# Redesigning a nanobody against a myoglobin-like protein from Gigantopelta aegis

The starting design was a 118-residue nanobody (VHH) set against a largely helical face of a myoglobin-like protein from Gigantopelta aegis. All structures and binding effects described here were computed, and none was measured.

Target sequence (possibly one domain of the protein): MCETIKADWNNKIAKDLQGHGTAIFVNFLIANPDEQKKFTKFATVAADGLPGNSQLQAHALVVMKKLGEIINAPDINAATKDLAASHKTMNVLVPNFKKLFVVIVDYVVAKAGADRGTWTAALDAIAVAIGSQQG

Starting nanobody: QVQLVETGGGLVQPGGSLKLSCAASGSVPYIRSMGWYRQAPGKQRELVATMKRSGRTRSEDSVKGRFTISRDNAKNTVYLQMNSLKPEDTAVYYCNAISTKKILFLYWGQGTQVTVSS

This is the structural model for those sequences.
């Protein structure tokens, strides 16, 4: 990934992965209610209960750690291989990832002063790598 | 577009008191609730207390009677009065806000450290 993306992540977002991850994932589910159904452990949790839900927080942290690995990785295809395979078995494909990626871009623009064009291009590259490995 | 700034953390002896402040700025009219969470090292972020725009509050059972959430609407600020502090209250305390907007629904502050010496 370009140095601007790595700097935004490592100097700003990575300072509070749990907090930023929880906010991103809650915002994603609020914007995409049908996606919440896929998470059986918090599928029926009301919007106001999502920030404090321990299962959501745990999942959000896993997502953020993986995204950080991909952002900092020298080889995006290698870094996304296991993610692409595991999510294919759950029928989570490129359109599902793109719904999350839109929310991530909105969040980092608002909270980290990130450049929208640069982050959109970076997450699109991740989506391409995932899609090429899901077949 | 909401910024939250926490202040008032510090080092305090068991049994002591602290008052945390969280000042909101930006798109304040869209805030429907504000609250306090805390996170100890290696643990998840847990609810401490919330206050809705109506003034209705909710507090975690372990802090009821010791912690009180209040607000000053003129300053767009919520407070957490923490009394009878215990070592297990040691954590980073985060303010949050819940927006009526679906985009950027949840906002966090940067956190303020509270340390209760044993």
């Amino acid at each position: 990934m370009c140095e601007t993306i790595k700097a935004d992540w490592n100097n700003k977002i990575a300072k509070d992965l749990q907090g930023h991850g929880t906010a991103i994932f809650v915002n994603f589910l609020i914007a995409n209610p049908d996606e919440q159904k896929k998470f059986t452990k918090f599928a029926t949790v009301a919007a106001d209960g999502l920030p404090g839900n321990s299962q959501l927080q745990a999942h959000a942290l896993v997502v953020m750690k993986k995204l950080g690995e991909i952002i900092n990785a020298p080889d995006i295809n290698a870094a996304t291989k296991d993610l692409a395979a595991s999510h294919k078995t759950m029928n989570v494909l490129v359109p599902n990832f793109k719904k999350l990626f839109v929310v991530i871009v909105d969040y980092v623009v608002a909270k980290a002063g990130a450049d929208r064009g640069t982050w959109t291009a970076a997450l699109d590259a991740i989506a391409v790598a995932i899609g090429s490995q899901q077949g | 577009q909401v910024q939250l700034v926490e202040t008032g953390g510090g080092l305090v002896q068991p049994g002591g008191s602290l008052k945390l402040s969280c000042a909101a700025s930006g798109s304040v009219p869209y805030i429907r609730s504000m609250g306090w969470y805390r996170q100890a090292p290696g643990k998840q972020r847990e609810l401490v207390a919330t206050m809705k725009r109506s003034g209705r509050t909710r507090s975690e059972d372990s802090v009821k009677g010791r912690f009180t959430i209040s607000r000053d609407n003129a300053k767009n600020t919520v407070y957490l009065q923490m009394n009878s502090l215990k070592p297990e209250d040691t954590a980073v305390y985060y303010c949050n806000a819940i927006s009526t907007k679906k985009i950027l629904f949840l906002y966090w502050g940067q956190g303020t450290q509270v340390t209760v010496s044993s």

Residues are numbered sequentially along each chain, without an antibody numbering scheme.

CDR3 lay across the target's helices. Its K102 touched target I30, L104 rested on Y107 and A110, F105 met V26 and I30, and L106 covered T22, A23, V26 and P51. The backbone at binder positions 105 and 106 hydrogen-bonded to target N27.

From CDR1, R32 formed a salt bridge with target D48. The framework took part too: its R45 paired with target D16, while Y37, Q39, Q44 and W108 lay against P51, Q18, S54 and G19, respectively.

## Step 1: Positions 29, 102 and 106

Changing P to S at position 29, K to Y at position 102 and L to I at position 106 gave a variant that scored far below the starting design. It could not be placed reliably on the target.

Binder P29, in CDR1, had made no lasting contact, whereas K102 and L106 both touched the target. Losing proline can loosen a loop, and isoleucine branches closer to the backbone than leucine, but no single change could be blamed. All three were dropped.

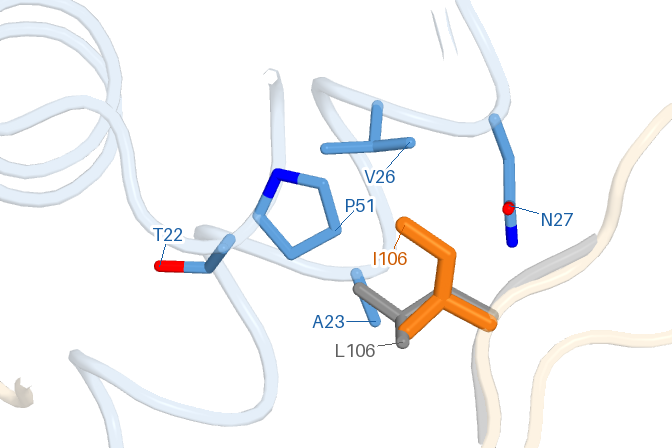
L to I at position 106, overlaid on the earlier pose near T22, A23, V26, N27 and P51, with the old side chain gray, the new one orange and target residues blue. The close-ups each come from a single predicted structure, whose polar contacts are dashed; the text follows the consensus of the predictions, so the two can differ.

## Step 2: Position 52

With K to F at position 52, in CDR2, predicted affinity rose sharply. The lysine had only grazed target D48, while the phenylalanine settled against it, and the whole nanobody shifted.

Binder Y37 traded its packing against target P51 for a hydrogen bond to that residue's backbone. R45 moved its backbone hydrogen bond from target Q57 to Q18, L47 reached target G52, and R32 lost its salt bridge with D48.

Lysine might seem the natural partner for aspartate, but it had formed no salt bridge here. A nonpolar side chain probably suited the partly covered site better, though the gain may have owed much to the new pose. This became the best design so far.

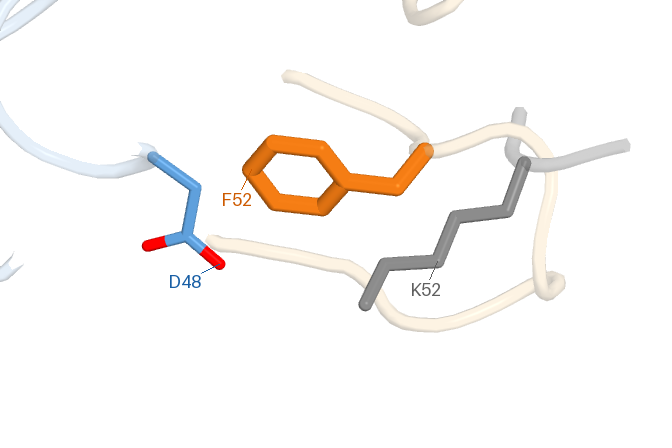
K to F at position 52, beside target D48.

## Step 3: Position 106

The modelled interface improved with L to M at position 106, in CDR3. Both side chains lay against target T22 and A23, and binder L104 lost its contact with target V26.

Unbranched methionine may have adapted better to the surface of these small residues, but the contacts did not explain the gain. M106 was carried forward.

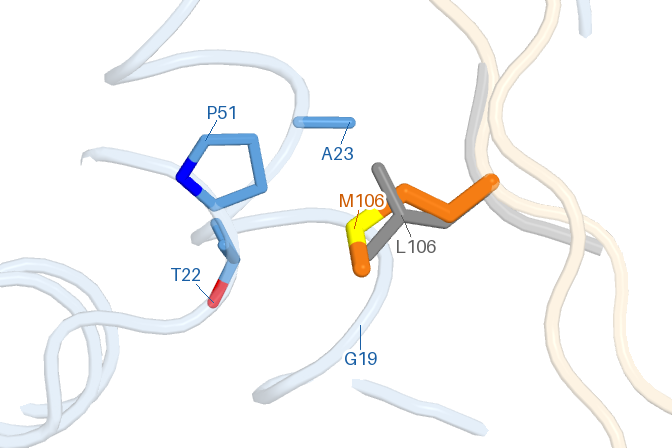
L to M at position 106, with target G19, T22, A23 and P51.

## Step 4: Position 103

I to N at position 103 made the modelled interaction much weaker than that of the best design so far. In the shifted pose, this CDR3 isoleucine had rested against target D106. With asparagine, no dependable binding arrangement emerged.

An amide can hydrogen-bond to aspartate, yet the site apparently had more use for nonpolar bulk. I103 stayed.

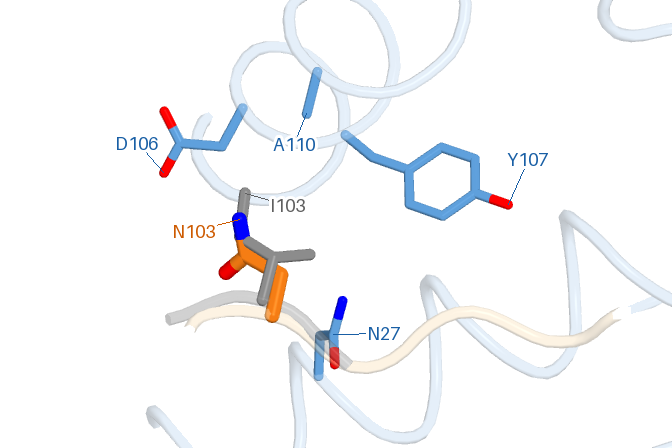
I to N at position 103, near target N27, D106, Y107 and A110.

## Step 5: Position 52

Predicted affinity held about level after F to L at position 52. Leucine leaned on target D48 just as phenylalanine had, suggesting that a sizeable hydrophobic group was enough and an aromatic ring was optional. With no clear gain, F52 was retained.

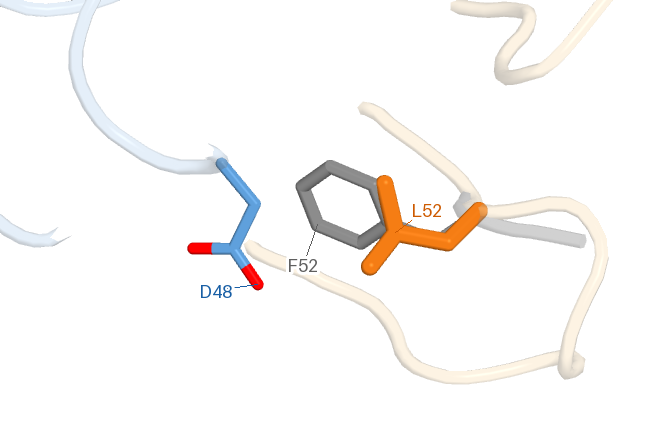
F to L at position 52, next to target D48.

## Step 6: Position 103

A variant with I to E at position 103 scored far below the best design so far. The isoleucine's contact with target D106 gave way to a complex too uncertain to interpret.

Glutamate would have brought a negative charge close to that aspartate. Since neutral asparagine had also fared badly, repulsion was probably only part of the trouble, with lost hydrophobic surface common to both. The change was discarded.

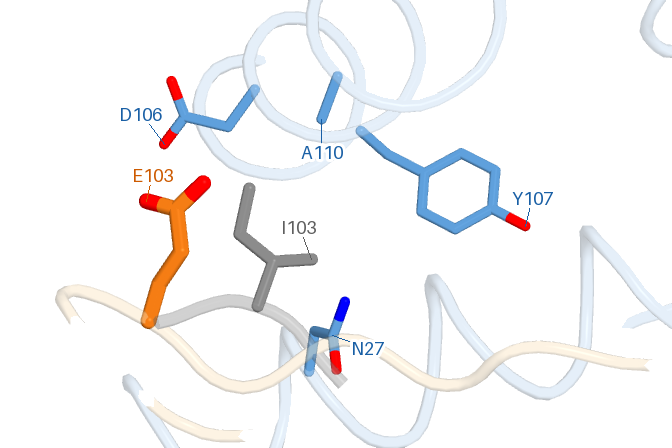
I to E at position 103, among target N27, D106, Y107 and A110.

## Step 7: Position 104

On changing L to K at position 104, in CDR3, the modelled interface deteriorated badly. The leucine had lain against target A23, with its backbone hydrogen-bonded to N27. Lysine preserved that bond but touched I30 in place of A23.

The backbone bond alone was evidently not enough. A charged side chain on this mostly nonpolar stretch of helix would likely give up water without finding a partner. L104 remained.

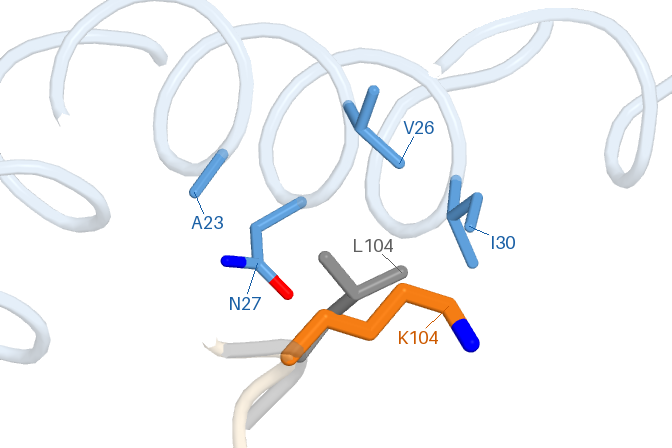
L to K at position 104, facing target A23, V26, N27 and I30.

## Step 8: Positions 58, 100 and 103

Together, R to N at position 58, T to Y at position 100 and I to L at position 103 made the modelled interaction stronger.

In CDR2, R58 had formed a salt bridge with target D48, whereas N58 had no regular partner. In CDR3, Y100 reached target I30, which the shorter threonine had not, and L103 touched N27 as well as D106. Binder Y37 switched its hydrogen bond from the P51 backbone to target Q57, and M106 lost contact with A23.

The wider CDR3 coverage may have outweighed the lost salt bridge, although this step could not separate the contributions. All three changes entered the best design so far.

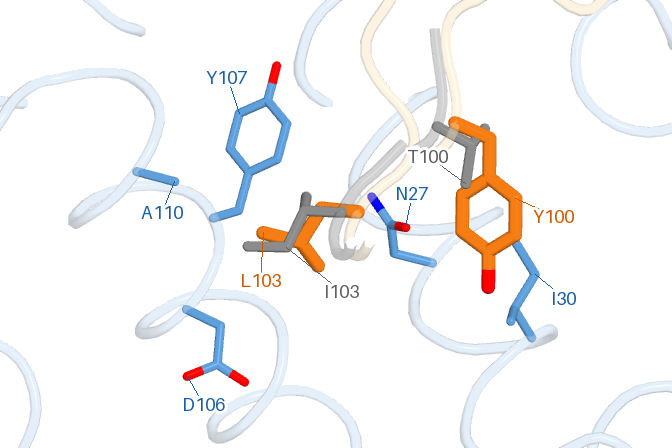
I to L at position 103 and T to Y at position 100, with target N27, I30, D106, Y107 and A110.

## Step 9: Positions 103, 104 and 106

Predicted affinity fell steeply with L to N at position 103, L to I at position 104 and M to V at position 106. The model no longer docked the nanobody convincingly.

Binder L103 had touched target N27 and D106, L104 had spanned A23 and I30, and M106 had met T22. Asparagine at 103 was a suspect after step 4, but two new beta-branched residues could also have distorted the loop. None of these changes was kept.

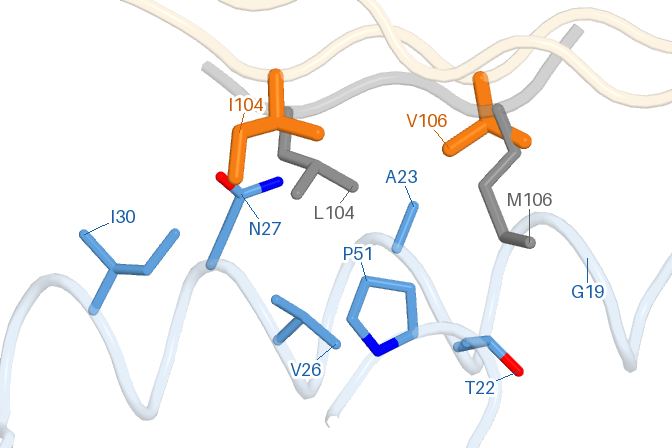
L to I at position 104 and M to V at position 106, overlaid on the earlier pose by target G19, T22, A23, V26, N27, I30 and P51.

## Step 10: Position 105

F to Y at position 105, in CDR3, left the modelled interaction far weaker. The phenylalanine had by now been sitting against target Y107, A110 and K111. Tyrosine kept Y107 and K111 but lost A110, and binder R45 lost its backbone hydrogen bond to target Q18.

The only addition was a hydroxyl, which suggests a close-fitting site with little room for a polar tip. F105 was retained.

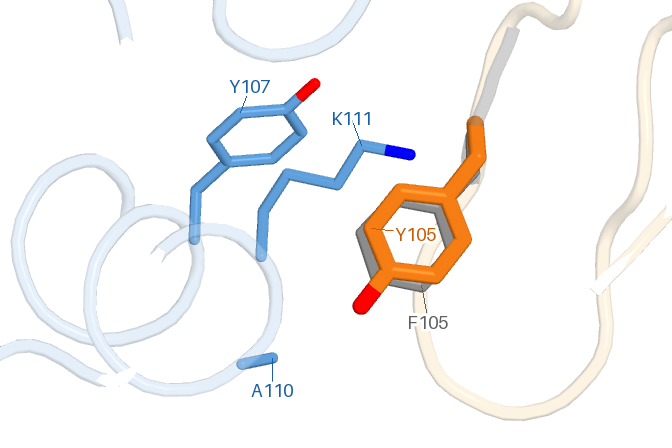
F to Y at position 105, against target Y107, A110 and K111.

## Step 11: Position 103

Made alone, L to N at position 103 scored far below the best design so far. Leucine had rested on target N27 and D106, while asparagine merely brushed N27. Binder Y100 also came away from target I30, and Y37 lost its bond to Q57.

A hydrophobic residue here seemed to help seat the surrounding loop. This change could by itself have accounted for step 9, though that did not clear the other two. L103 stayed.

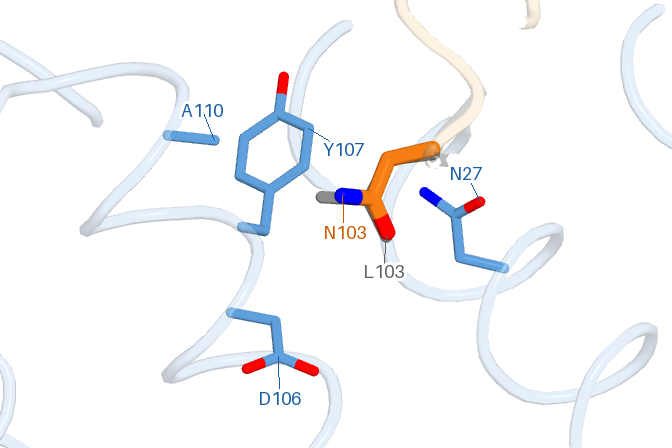
L to N at position 103, close to target N27, D106, Y107 and A110.

## Step 12: Position 105

The modelled interface deteriorated with F to M at position 105. Methionine still touched target Y107 but no longer A110 or K111. Binder M106 regained target A23 while L104 lost it, and the hydrogen bonds from binder Y37 to Q57 and from W108 to D16 disappeared.

The decline was milder than with tyrosine. Methionine presumably offered suitable nonpolar chemistry without the ring's broad, flat shape. The change was not adopted.

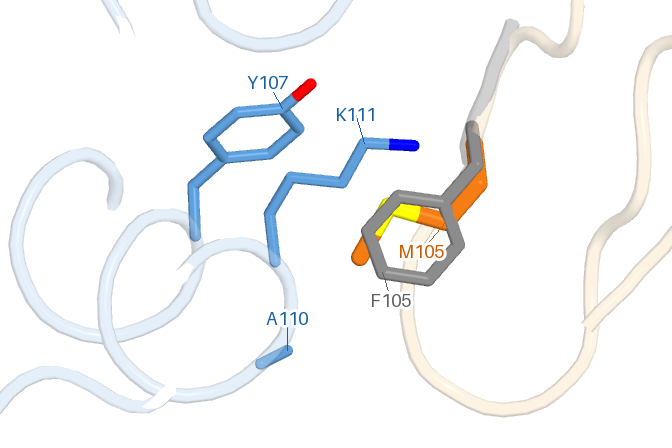
F to M at position 105, with target Y107, A110 and K111.

## Step 13: Position 103

Going back from L to I at position 103 left predicted affinity essentially unchanged. Isoleucine kept the contact with target D106 but not N27, and binder Y37 lost its hydrogen bond to target Q57.

Neither contact therefore looked essential, and the gain in step 8 more likely came from position 58, position 100 or both. L103 remained in place.

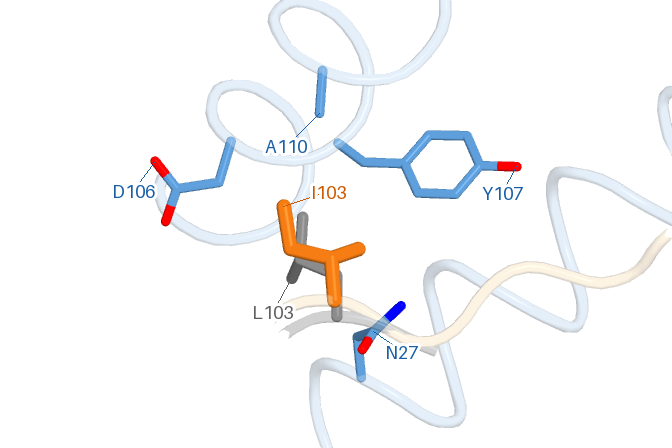
L to I at position 103, beside target N27, D106, Y107 and A110.

## Step 14: Positions 52, 104 and 105

Combining F to W at position 52, L to G at position 104 and F to W at position 105 made the modelled interaction much weaker. The variant had no well-defined position on the target.

Glycine removed the side chain that had covered target A23 and I30, and may have loosened CDR3. The tryptophans could have crowded target D48 or the site around Y107, A110 and K111. These effects could not be disentangled, and all three changes were dropped.

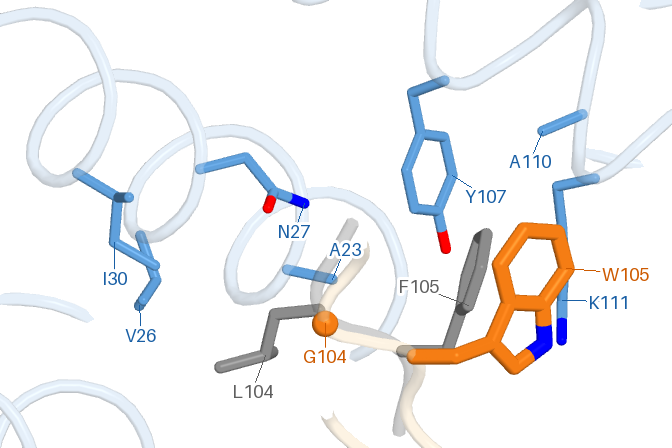
L to G at position 104 and F to W at position 105, overlaid on the earlier pose near target A23, V26, N27, I30, Y107, A110 and K111.

## Step 15: Position 52

Predicted affinity dropped heavily when F to K at position 52 restored the original residue. Phenylalanine had lain against target D48, but with lysine the model found no trustworthy placement.

This mirrored step 2 and, together with the tolerance for leucine, supported a preference for hydrophobic bulk here even after the other changes. F52 was kept.

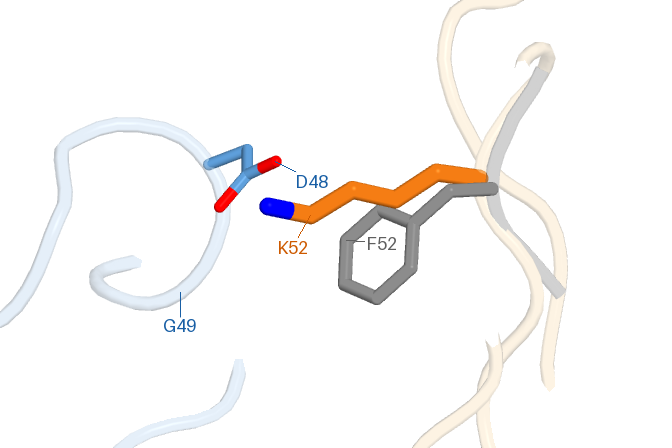
F to K at position 52, overlaid on the earlier pose by target D48 and G49.

## The resulting design

The best design overall came from step 8 and scored far above the start, with a confidently predicted interface. It differed from the starting nanobody in carrying F52, N58, Y100, L103 and M106.

Final nanobody: QVQLVETGGGLVQPGGSLKLSCAASGSVPYIRSMGWYRQAPGKQRELVATMFRSGRTNSEDSVKGRFTISRDNAKNTVYLQMNSLKPEDTAVYYCNAISYKKLLFMYWGQGTQVTVSS

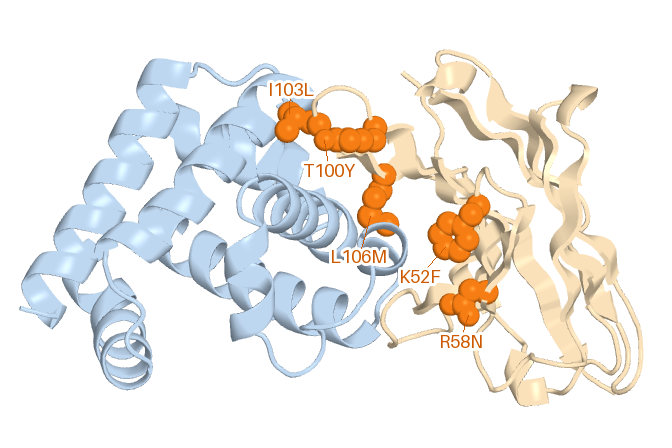
The whole final complex, with the target pale blue, the binder pale orange and side chains that differ from the start as orange spheres.

## What this target wants from a binder

The predictions favored a hydrophobic run in CDR3. Position 103 took leucine or isoleucine against target D106. Position 104 preferred leucine to lysine over A23 and I30, with its backbone bonded to N27. Position 105 did best with phenylalanine against Y107, A110 and K111, and position 106 preferred methionine to leucine beside T22. Binder Y100 added contact with I30, though its benefit was never isolated.

In CDR2, the predictions favored phenylalanine or leucine at position 52, next to target D48, which in the final model formed a salt bridge with binder R56. Binder R45 and W108 engaged target D16, Y37 bonded to Q57, and L47 and I98 lay against G52 and P51, but none of these supporting positions was varied.

The computed results argued against lysine at 52 or 104, asparagine or glutamate at 103, and tyrosine or, less severely, methionine at 105. Even beside the target's aspartates, positions 52 and 103 were better served in the models by nonpolar side chains than by the polar or charged ones tried.